The starting design was an antibody Fv that sat across the strands, helices and an adjoining loop of its target, an antibiotic biosynthesis monooxygenase from Clostridia. All structures and binding changes described here were predicted by computation, and none was observed experimentally.

Target sequence: MIKIVAKNYVKADKVNDYIELAKKLVKATNDKDAGCLHYQLYQDATDPQVLTFLEEWESDEHLKQHMEAEHFKEMVPALSEFQEKPGELNIYQVVK

Starting design: VH: EVQLVESGAEVKKPGSSVKVSCKASGDIINNLVLSWVRQAPGQGLEWMGGILVLIDMKNYAQKFQGRVTITADESTSTAYMELSSLRSEDTAVYYCARIDKLNSGGNRFAPGLDVWGQGTTVTVSS VL: QSALTQPASVSGSLGQSVTISCTGSSSDVPYIRNVSWYQQHPGKAPNLMIYDTARQSGVSNRFSGSKSGNTASLTISGLQAEDEADYYCSSSAGKEGGVFGGGTKLTVL

Modelled complex:
């Protein structure tokens, strides 16, 4: 199981636009991507400009397939246009 | 402080292959994202490809598609770049380099190469 | 030919400022995303100076990066002899991960 934290720093005047498009990505991912155990958009409780995807994937192969999917390749670059600076991606594995 | 140490210089004949190693040391990170960049004599930097080691995800520049193979061994913290069907134009210094932070965008292999190996000189001559 | 175009050379006198440009080839979706700038002295590996808008640790505030439209710029103020080097921009290039500009040789007069 792979856990993902994808933290995004969105322009103040683009937060609603970001959320609108990000919800479509969330739906497409849950509908189409095998091995998706959790995929949801969260907003930081104290900073509305910080929007984070929390994800869980059954395997690294499933995560790889997600990142190669057409909806990912289309929507993630489009979401990047709303960011004020580069986001951060953290990848976690279960501690054995 | 992460350090990248590359294998030594190589002299190769046209048509052969070369395999350059890149060992990470210091703060060893299993989540390494490594790129390979080459520089021919008197010329600019050229991105060849990269690997996200944790999930064995690779991306190659179109120019090198079919000739380059990038692999990694997490247990030894070592990455490898193999270039096949060598030609005289492949004479260059080959660098491995690390991406400091993974980007949440779709471009995980984006430039942001904060740690570089010392470079491996590969000479292709007959 | 490169998706990122840089001037082949620029020059400036000690204490002056110079600007090095980096222009993407696309008119609709610029290749200028997450632009990074590298300095390379002869015989040495490149050194990351700027990632997007952030200077790397130990990089002088004389170095600044900016972006407007399809062009990124590196500005070096208060030129010093040690600034004489080759400079490369790089950016994200869709499915290829990354691309470098052709490089700019800076001569300090």
């Amino acid at each position: 199981m792979i856990k993902i934290v994808a933290k995004n720093y969105v322009k103040a005047d683009k937060v609603n636009d970001y959320i609108e498009l990000a919800k479509k990505l969330v739906k497409a991912t849950n509908d189409k991507d095998a091995g998706c155990l959790h995929y949801q958009l969260y907003q930081d409780a104290t900073d509305p400009q910080v929007l984070t995807f929390l994800e869980e994937w059954e395997s690294d192969e499933h995560l790889k397939q997600h990142m190669e999917a057409e909806h990912f390749k289309e929507m993630v670059p489009a979401l990047s246009e709303f960011q004020e600076k580069p986001g951060e991606l953290n990848i976690y594995q279960v501690v054995k | 402080e992460v350090q990248l140490v590359e294998s030594g210089a190589e002299v190769k004949k046209p048509g052969s292959s070369v395999k350059v190693s890149c060992k990470a040391s210091g703060d060893i990170i299993n989540n390494l994202v490594l790129s390979w960049v080459r520089q021919a004599p008197g010329q600019g930097l050229e991105w060849m490809g990269g690997i996200l080691v944790l999930i064995d995800m690779k991306n190659y520049a179109q120019k090198f598609q079919g000739r380059v193979t990038i692999t990694a061994d997490e247990s030894t913290s070592t990455a490898y770049m193999e270039l096949s069907s060598l030609r005289s134009e492949d004479t260059a210094v080959y660098y491995c380099a690390r991406i400091d932070k993974l980007n949440s965008g779709g471009n995980r292999f984006a430039p942001g190469l904060d740690v570089w190996g010392q470079g491996t000189t590969v000479t292709v001559s007959s | 030919q490169s998706a990122l175009t840089q001037p082949a050379s620029v020059s400036g006198s000690l204490g002056q400022s110079v600007t090095i440009s980096c222009t993407g080839s696309s008119s609709d979706v610029p290749y200028i995303r997450n632009v990074s700038w590298y300095q390379q002295h002869p015989g040495k590996a490149p050194n990351l100076m700027i990632y997007d808008t952030a200077r790397q640790s130990g990089v002088s505030n004389r170095f600044s990066g900016s972006k407007s439209g399809n062009t990124a710029s590196l500005t070096i103020s208060g030129l010093q002899a040690e600034d004489e080097a080759d400079y490369y921009c790089s950016s994200s290039a869709g499915k290829e991960g990354g691309v470098f500009g052709g490089g700019t040789k800076l001569t300090v007069l």

Residues are numbered sequentially along each chain. In CDR-H3, heavy-chain Leu102 paired its backbone with target Leu89, heavy-chain Ser104 hydrogen-bonded to target Asn8, and heavy-chain Arg108 lay against target Met67, Phe72 and Leu89. CDR-H2 spread hydrophobic side chains from target Ile91 to the helical residues Asp60 and Met67. Light-chain Asn34, Tyr51 and Asp52 gathered around target Pro86, while light-chain Arg33 formed a salt bridge with target Glu81.

## Candidate 1

After heavy-chain p.Ser104Gly, predicted binding fell far below that of the starting design, the first incumbent. The serine had rested against target Ala6 and Gly87 and hydrogen-bonded to Asn8, but the glycine variant could not be placed reliably. Glycine removes the hydroxyl and frees the backbone, and either effect could have unseated the loop.

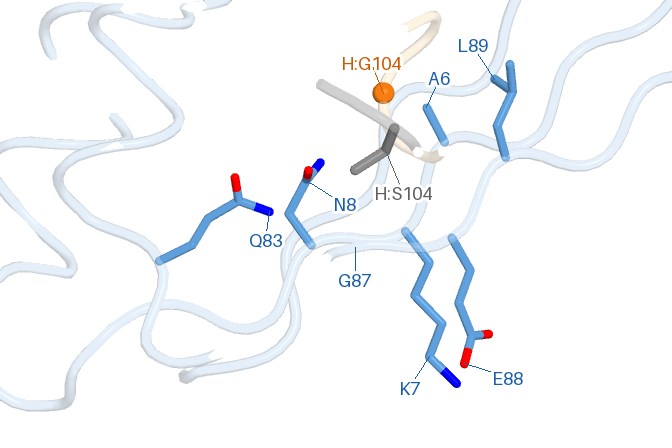
Heavy-chain p.Ser104Gly overlaid on the incumbent's pose, with the old residue gray, the new one orange, and target residues including Ala6, Asn8 and Gly87 blue. In every panel, a dashed line is a polar contact in that particular model; only those that persist from model to model count as bonds in the text.

## Candidate 2

The modelled grip of the heavy-chain p.Leu52Val/p.Ser104Phe/p.Gly106Leu variant loosened greatly. In the incumbent, heavy-chain Leu52 had met target Ile91, Ser104 had bonded to target Asn8, and Gly106 had grazed target Phe72 and Val76. No dependable pose emerged. Two bulky replacements may have crowded CDR-H3, although their effect could not be separated from that of the shorter valine.

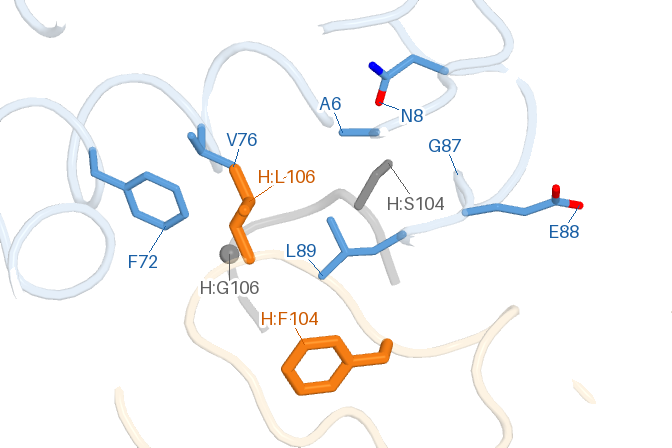
Heavy-chain p.Ser104Phe/p.Gly106Leu overlaid on the incumbent's pose near target Ala6, Asn8, Phe72 and Val76.

## Candidate 3

In the variant combining heavy-chain p.Leu54Asn with light-chain p.Tyr51Leu, predicted recognition was much poorer. The original leucine had covered target Ile91 and Gln93, and the tyrosine had leaned on target Pro86. The candidate had no convincing placement. Asparagine offers little nonpolar surface and leucine lacks the aromatic face that often suits proline, so either change could have contributed.

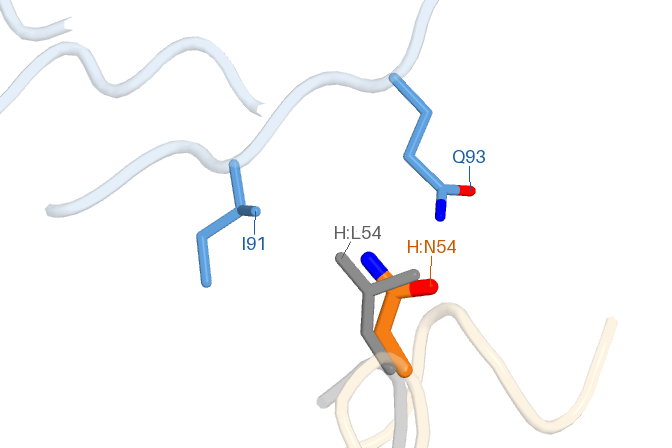
Heavy-chain p.Leu54Asn overlaid on the incumbent's pose beside target Ile91 and Gln93.

## Candidate 4

With heavy-chain p.Leu102Tyr in place, the binder was predicted to underperform the incumbent by a wide margin. Leucine had combined a backbone hydrogen bond to target Leu89 with packing against Leu89 and Ile91. With tyrosine the pose became uncertain, suggesting that a long, hydroxyl-tipped ring fitted this hydrophobic strand surface poorly.

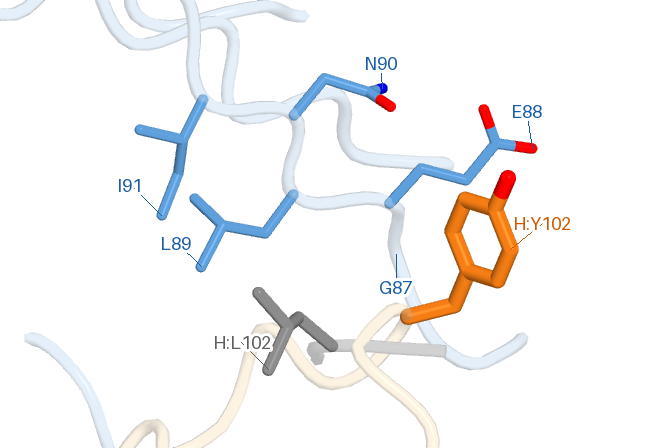
Heavy-chain p.Leu102Tyr with target residues Gly87 through Ile91.

## Candidate 5

Heavy-chain p.Met57Leu, when placed in the incumbent, shifted computed binding favorably. Methionine had contacted target Met67, whereas leucine reached both Met67 and Glu68. Nearby, target Lys64 gained packing from heavy-chain Ile55 and a hydrogen bond from the backbone of heavy-chain Asp56. The branched, less flexible leucine may have settled CDR-H2 against the helix. This candidate became the incumbent.

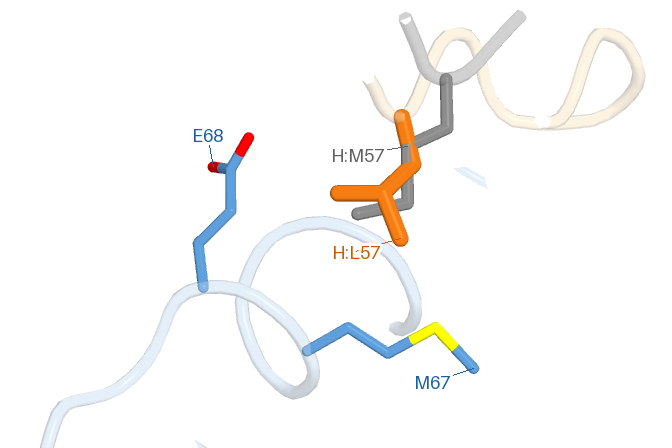
Heavy-chain p.Met57Leu beside target Met67 and Glu68.

## Candidate 6

Under heavy-chain p.Ile55Asn, predicted binding was far worse. Isoleucine had lain along the target helix against Asp60, Leu63 and Lys64, and its replacement left no trustworthy pose. Even charged residues present carbon surface for packing, and a polar amide was probably a poor substitute for the hydrocarbon that had covered it.

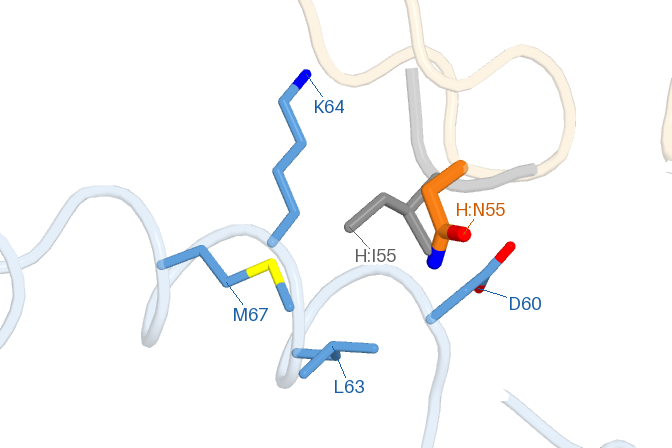
Heavy-chain p.Ile55Asn overlaid on the incumbent's pose near target Asp60, Leu63 and Lys64.

## Candidate 7

After heavy-chain p.Leu102Phe and light-chain p.Arg33Ser, computed binding was reduced. Phenylalanine kept the backbone bond and packing with target Leu89, but touched Met67 in place of Ile91. Serine gave up the salt bridge to target Glu81 and found no lasting partner. Light-chain Tyr31 gained contact with that glutamate, while heavy-chain Ser104 lost its packing against target Gly87. A ring could thus be accommodated at heavy-chain position 102, but the decline could not be assigned to either change alone.

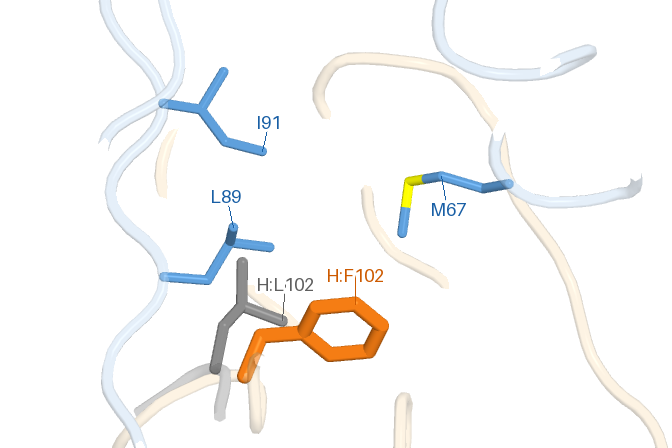
Heavy-chain p.Leu102Phe among target Met67, Leu89 and Ile91.

## Candidate 8

The predicted hold of the heavy-chain p.Lys58Ala/p.Leu102His/p.Gly106Ile variant slackened sharply, and the pose shifted. Position 58 made no steady contact before or after. Histidine lost leucine's attachment to target Leu89 and Ile91, merely brushing Pro86 and Gly87. Where glycine had skimmed target Val76, Pro77 and Ser80, isoleucine met Asn8, Phe53 and Val76 and bonded to Asn8 through its backbone.

Heavy-chain Leu57, Asn103 and Asn107 also gained contacts, but heavy-chain Ser104 lost its links to target Ala6, Lys7 and Asn8. The new contacts apparently could not make up for the original strand anchors.

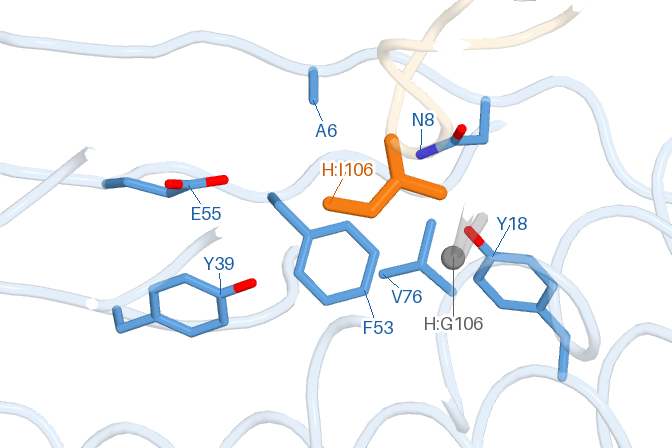
Heavy-chain p.Gly106Ile near target Asn8, Phe53 and Val76, with the incumbent overlaid on the candidate's pose.

## Candidate 9

In the heavy-chain p.Leu57Phe variant, modelled recognition was poorer. Phenylalanine retained leucine's contacts with target Met67 and Glu68 and added Lys64, but heavy-chain Ile55 lost its packing against that lysine. The ring seemed to gain contact at its neighbor's expense, which suggested that compact shape mattered more here than size.

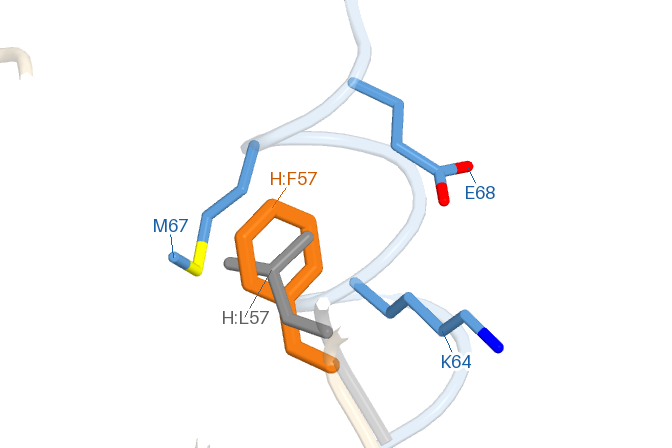
Heavy-chain p.Leu57Phe beside target Lys64, Met67 and Glu68.

## Candidate 10

With heavy-chain p.Leu54Gln and light-chain p.Arg33Tyr/p.Asp52Lys in place, the binder was expected to fall far short of the incumbent. The replaced residues had engaged target Gln93, Glu81 and Pro86, respectively, and the candidate found no secure pose. Reduced nonpolar packing or a new positive charge near target Lys85 might have contributed, but neither was isolated.

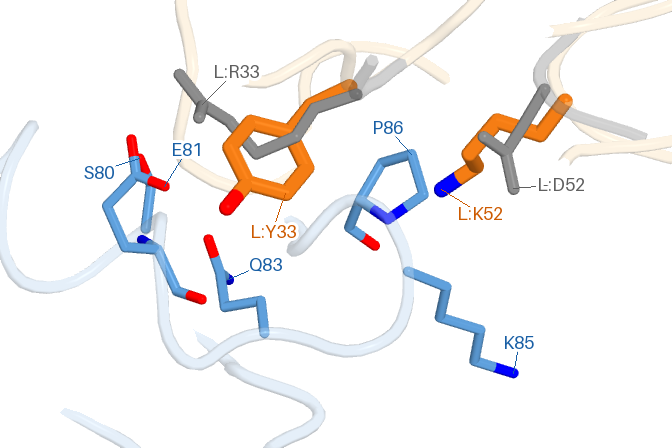
Light-chain p.Arg33Tyr/p.Asp52Lys overlaid on the incumbent's pose near target Glu81, Lys85 and Pro86.

## Candidate 11

Light-chain p.Asp52Ile, introduced into the incumbent, moved predicted binding unfavorably. Isoleucine touched target Pro86 as aspartate had, but light-chain Asn34 lost contact with the proline. Added packing of heavy-chain Leu57 against target Lys64, and of light-chain Arg33 against target Glu81, did not compensate. The branched side chain may have disturbed its neighbors, or the negative charge may have suited nearby target Lys85.

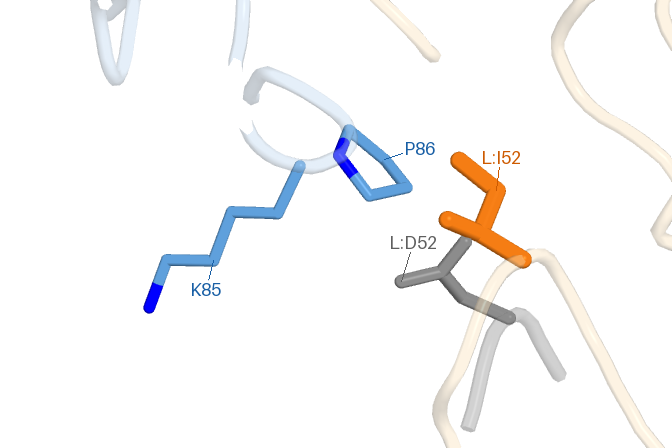
Light-chain p.Asp52Ile beside target Lys85 and Pro86.

## Candidate 12

Under heavy-chain p.Leu102His/p.Ser104Gly, computed binding was much worse. In the incumbent, the leucine had held target Leu89 and Ile91, while the serine had hydrogen-bonded to target Asn8, Gln83 and the backbone of Lys7. No reliable pose remained. Glycine alone had been similarly damaging in the starting design, so this result said little about histidine.

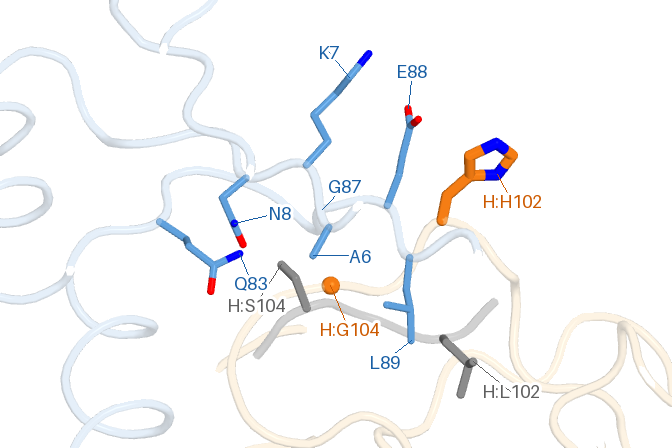
Heavy-chain p.Leu102His/p.Ser104Gly with target Lys7, Asn8, Gln83 and Leu89.

## Candidate 13

After light-chain p.Arg33Asn, predicted binding improved. Arginine's salt bridge with target Glu81 gave way to a hydrogen bond from asparagine to the backbone of target Ser80. A salt bridge can repay little of the cost of desolvating and ordering a long side chain, so the shorter, neutral residue may have made its contact more cheaply. This candidate became the incumbent, retaining heavy-chain Leu57.

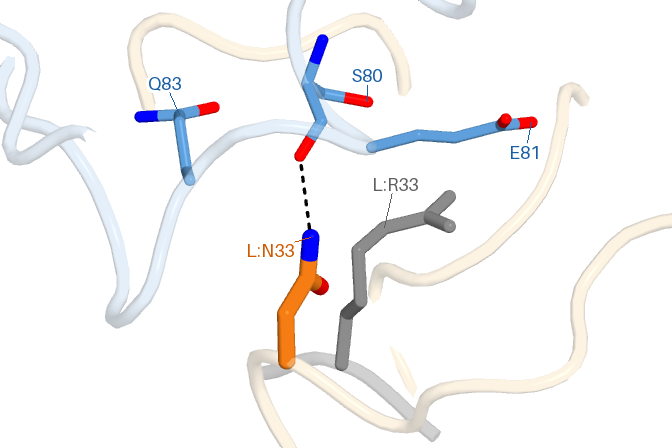
Light-chain p.Arg33Asn beside target Ser80, Glu81 and Gln83.

## Candidate 14

The computed grip of the heavy-chain p.Asn30Arg/p.Arg108Tyr/p.Pro111Leu variant tightened. At position 30 in CDR-H1, previously without a steady partner, arginine formed a salt bridge with target Asp60. Tyrosine at position 108 lay against target Met67 and Leu89, where arginine had met Phe72 and Leu89. Position 111 had no persistent target contact in either form. Charge pairing, aromatic packing or altered loop shape could each have helped, and all three changes passed together into the new incumbent.

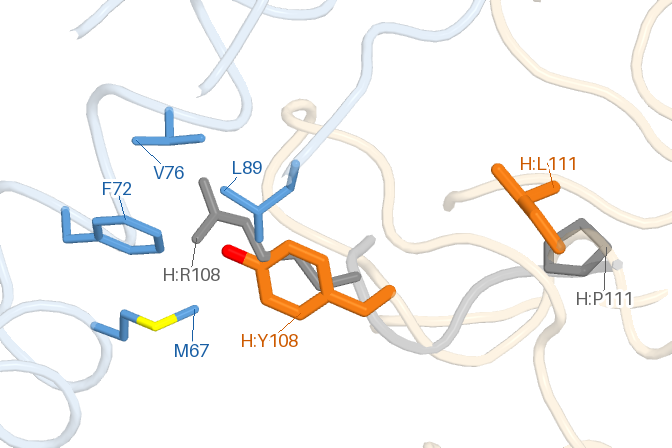
Heavy-chain p.Arg108Tyr/p.Pro111Leu with target Met67, Phe72, Val76 and Leu89.

## Candidate 15

In the light-chain p.Asn33Leu/p.Asn34Phe variant, predicted recognition was better. Leucine traded the hydrogen bond to target Ser80 for packing against Ser80 and Glu81. Phenylalanine spread across target Ser80, Gln83, Lys85 and Pro86, where asparagine had met only the proline.

Elsewhere, heavy-chain Leu52 gained contact with target Ile91, and heavy-chain Asn103 and Ser104 bonded to the backbone of target Gly87, although the serine lost its bond to target Lys7. Together, the two hydrophobic residues may have covered the target loop more fully and helped seat CDR-H3. Both were carried forward into the new incumbent.

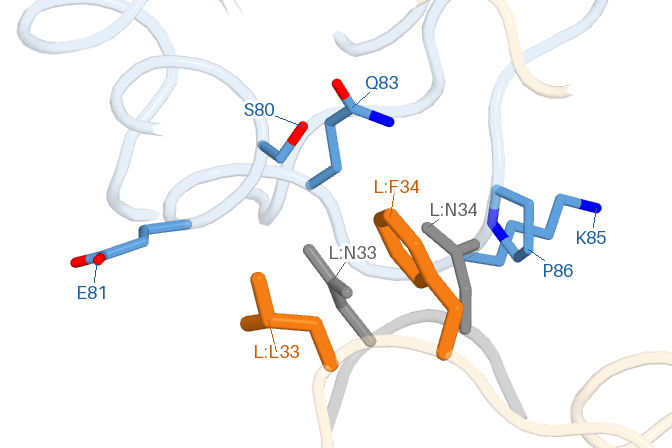
Light-chain p.Asn33Leu/p.Asn34Phe with target Ser80, Glu81, Gln83, Lys85 and Pro86.

## Candidate 16

With heavy-chain p.Asp56Val/p.Leu102Ser/p.Ser104Thr in place, the binder was predicted to trail the incumbent badly. Aspartate's salt bridge and backbone hydrogen bond to target Lys64 dwindled to a glancing contact. Serine at position 102 lost the backbone pairing and packing with target Leu89. Threonine at position 104, despite its hydroxyl, lost the bond to target Asn8 and only grazed Gly87. Heavy-chain Leu52 and Asn103 also let go of target Ile91 and Gly87, respectively. With several anchors disturbed at once, no single change could be blamed.

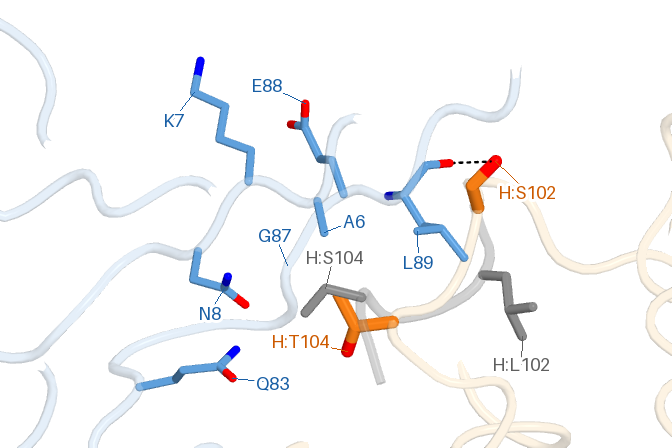
Heavy-chain p.Leu102Ser/p.Ser104Thr with target Ala6, Asn8, Gly87 and Leu89.

## The final design and the target's preferences

Candidate 15 was the best overall, with predicted binding far better than that of the starting design. It differed from that design by heavy-chain p.Asn30Arg/p.Met57Leu/p.Arg108Tyr/p.Pro111Leu and light-chain p.Arg33Leu/p.Asn34Phe.

Final design: VH: EVQLVESGAEVKKPGSSVKVSCKASGDIIRNLVLSWVRQAPGQGLEWMGGILVLIDLKNYAQKFQGRVTITADESTSTAYMELSSLRSEDTAVYYCARIDKLNSGGNYFALGLDVWGQGTTVTVSS VL: QSALTQPASVSGSLGQSVTISCTGSSSDVPYILFVSWYQQHPGKAPNLMIYDTARQSGVSNRFSGSKSGNTASLTISGLQAEDEADYYCSSSAGKEGGVFGGGTKLTVL

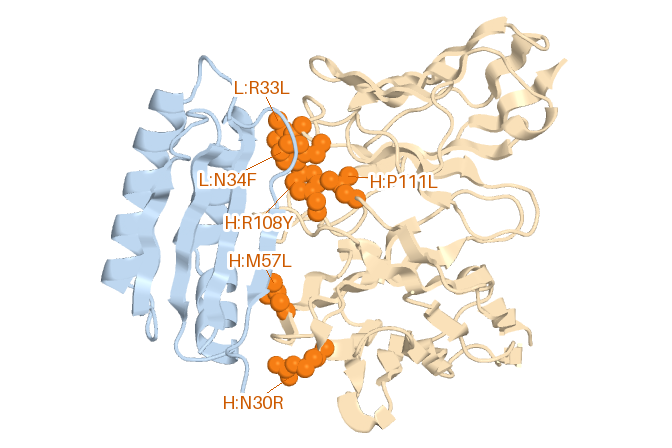
The whole final complex, with the target pale blue, the binder pale orange, and side chains that differ from the start as orange spheres.

At the target's strands, the predictions favored leucine at heavy-chain position 102, paired with target Leu89, and a small hydrogen-bonding serine at 104, next to target Asn8 and Gly87. In CDR-H2, they favored keeping heavy-chain Leu52 and Leu54 against target Ile91, with compact aliphatic Ile55 and Leu57 along the helix. Heavy-chain Arg30 and Asp56 supplied opposite charges to target Asp60 and Lys64, although neither was tested alone. Heavy-chain Tyr108 and Leu111 arrived in a favorable combination but were not among the final interface contacts. Over target Ser80 to Pro86, the preferred surface was the hydrophobic light-chain pair Leu33 and Phe34, with Tyr51 and Asp52 retained.

Single changes argued against glycine at heavy-chain 104, tyrosine at 102, asparagine at 55 and phenylalanine at 57, and against isoleucine at light-chain 52. Every candidate that altered heavy-chain 102 or 104 fared worse, so the predictions favored preserving those anchors while refining the fit around them.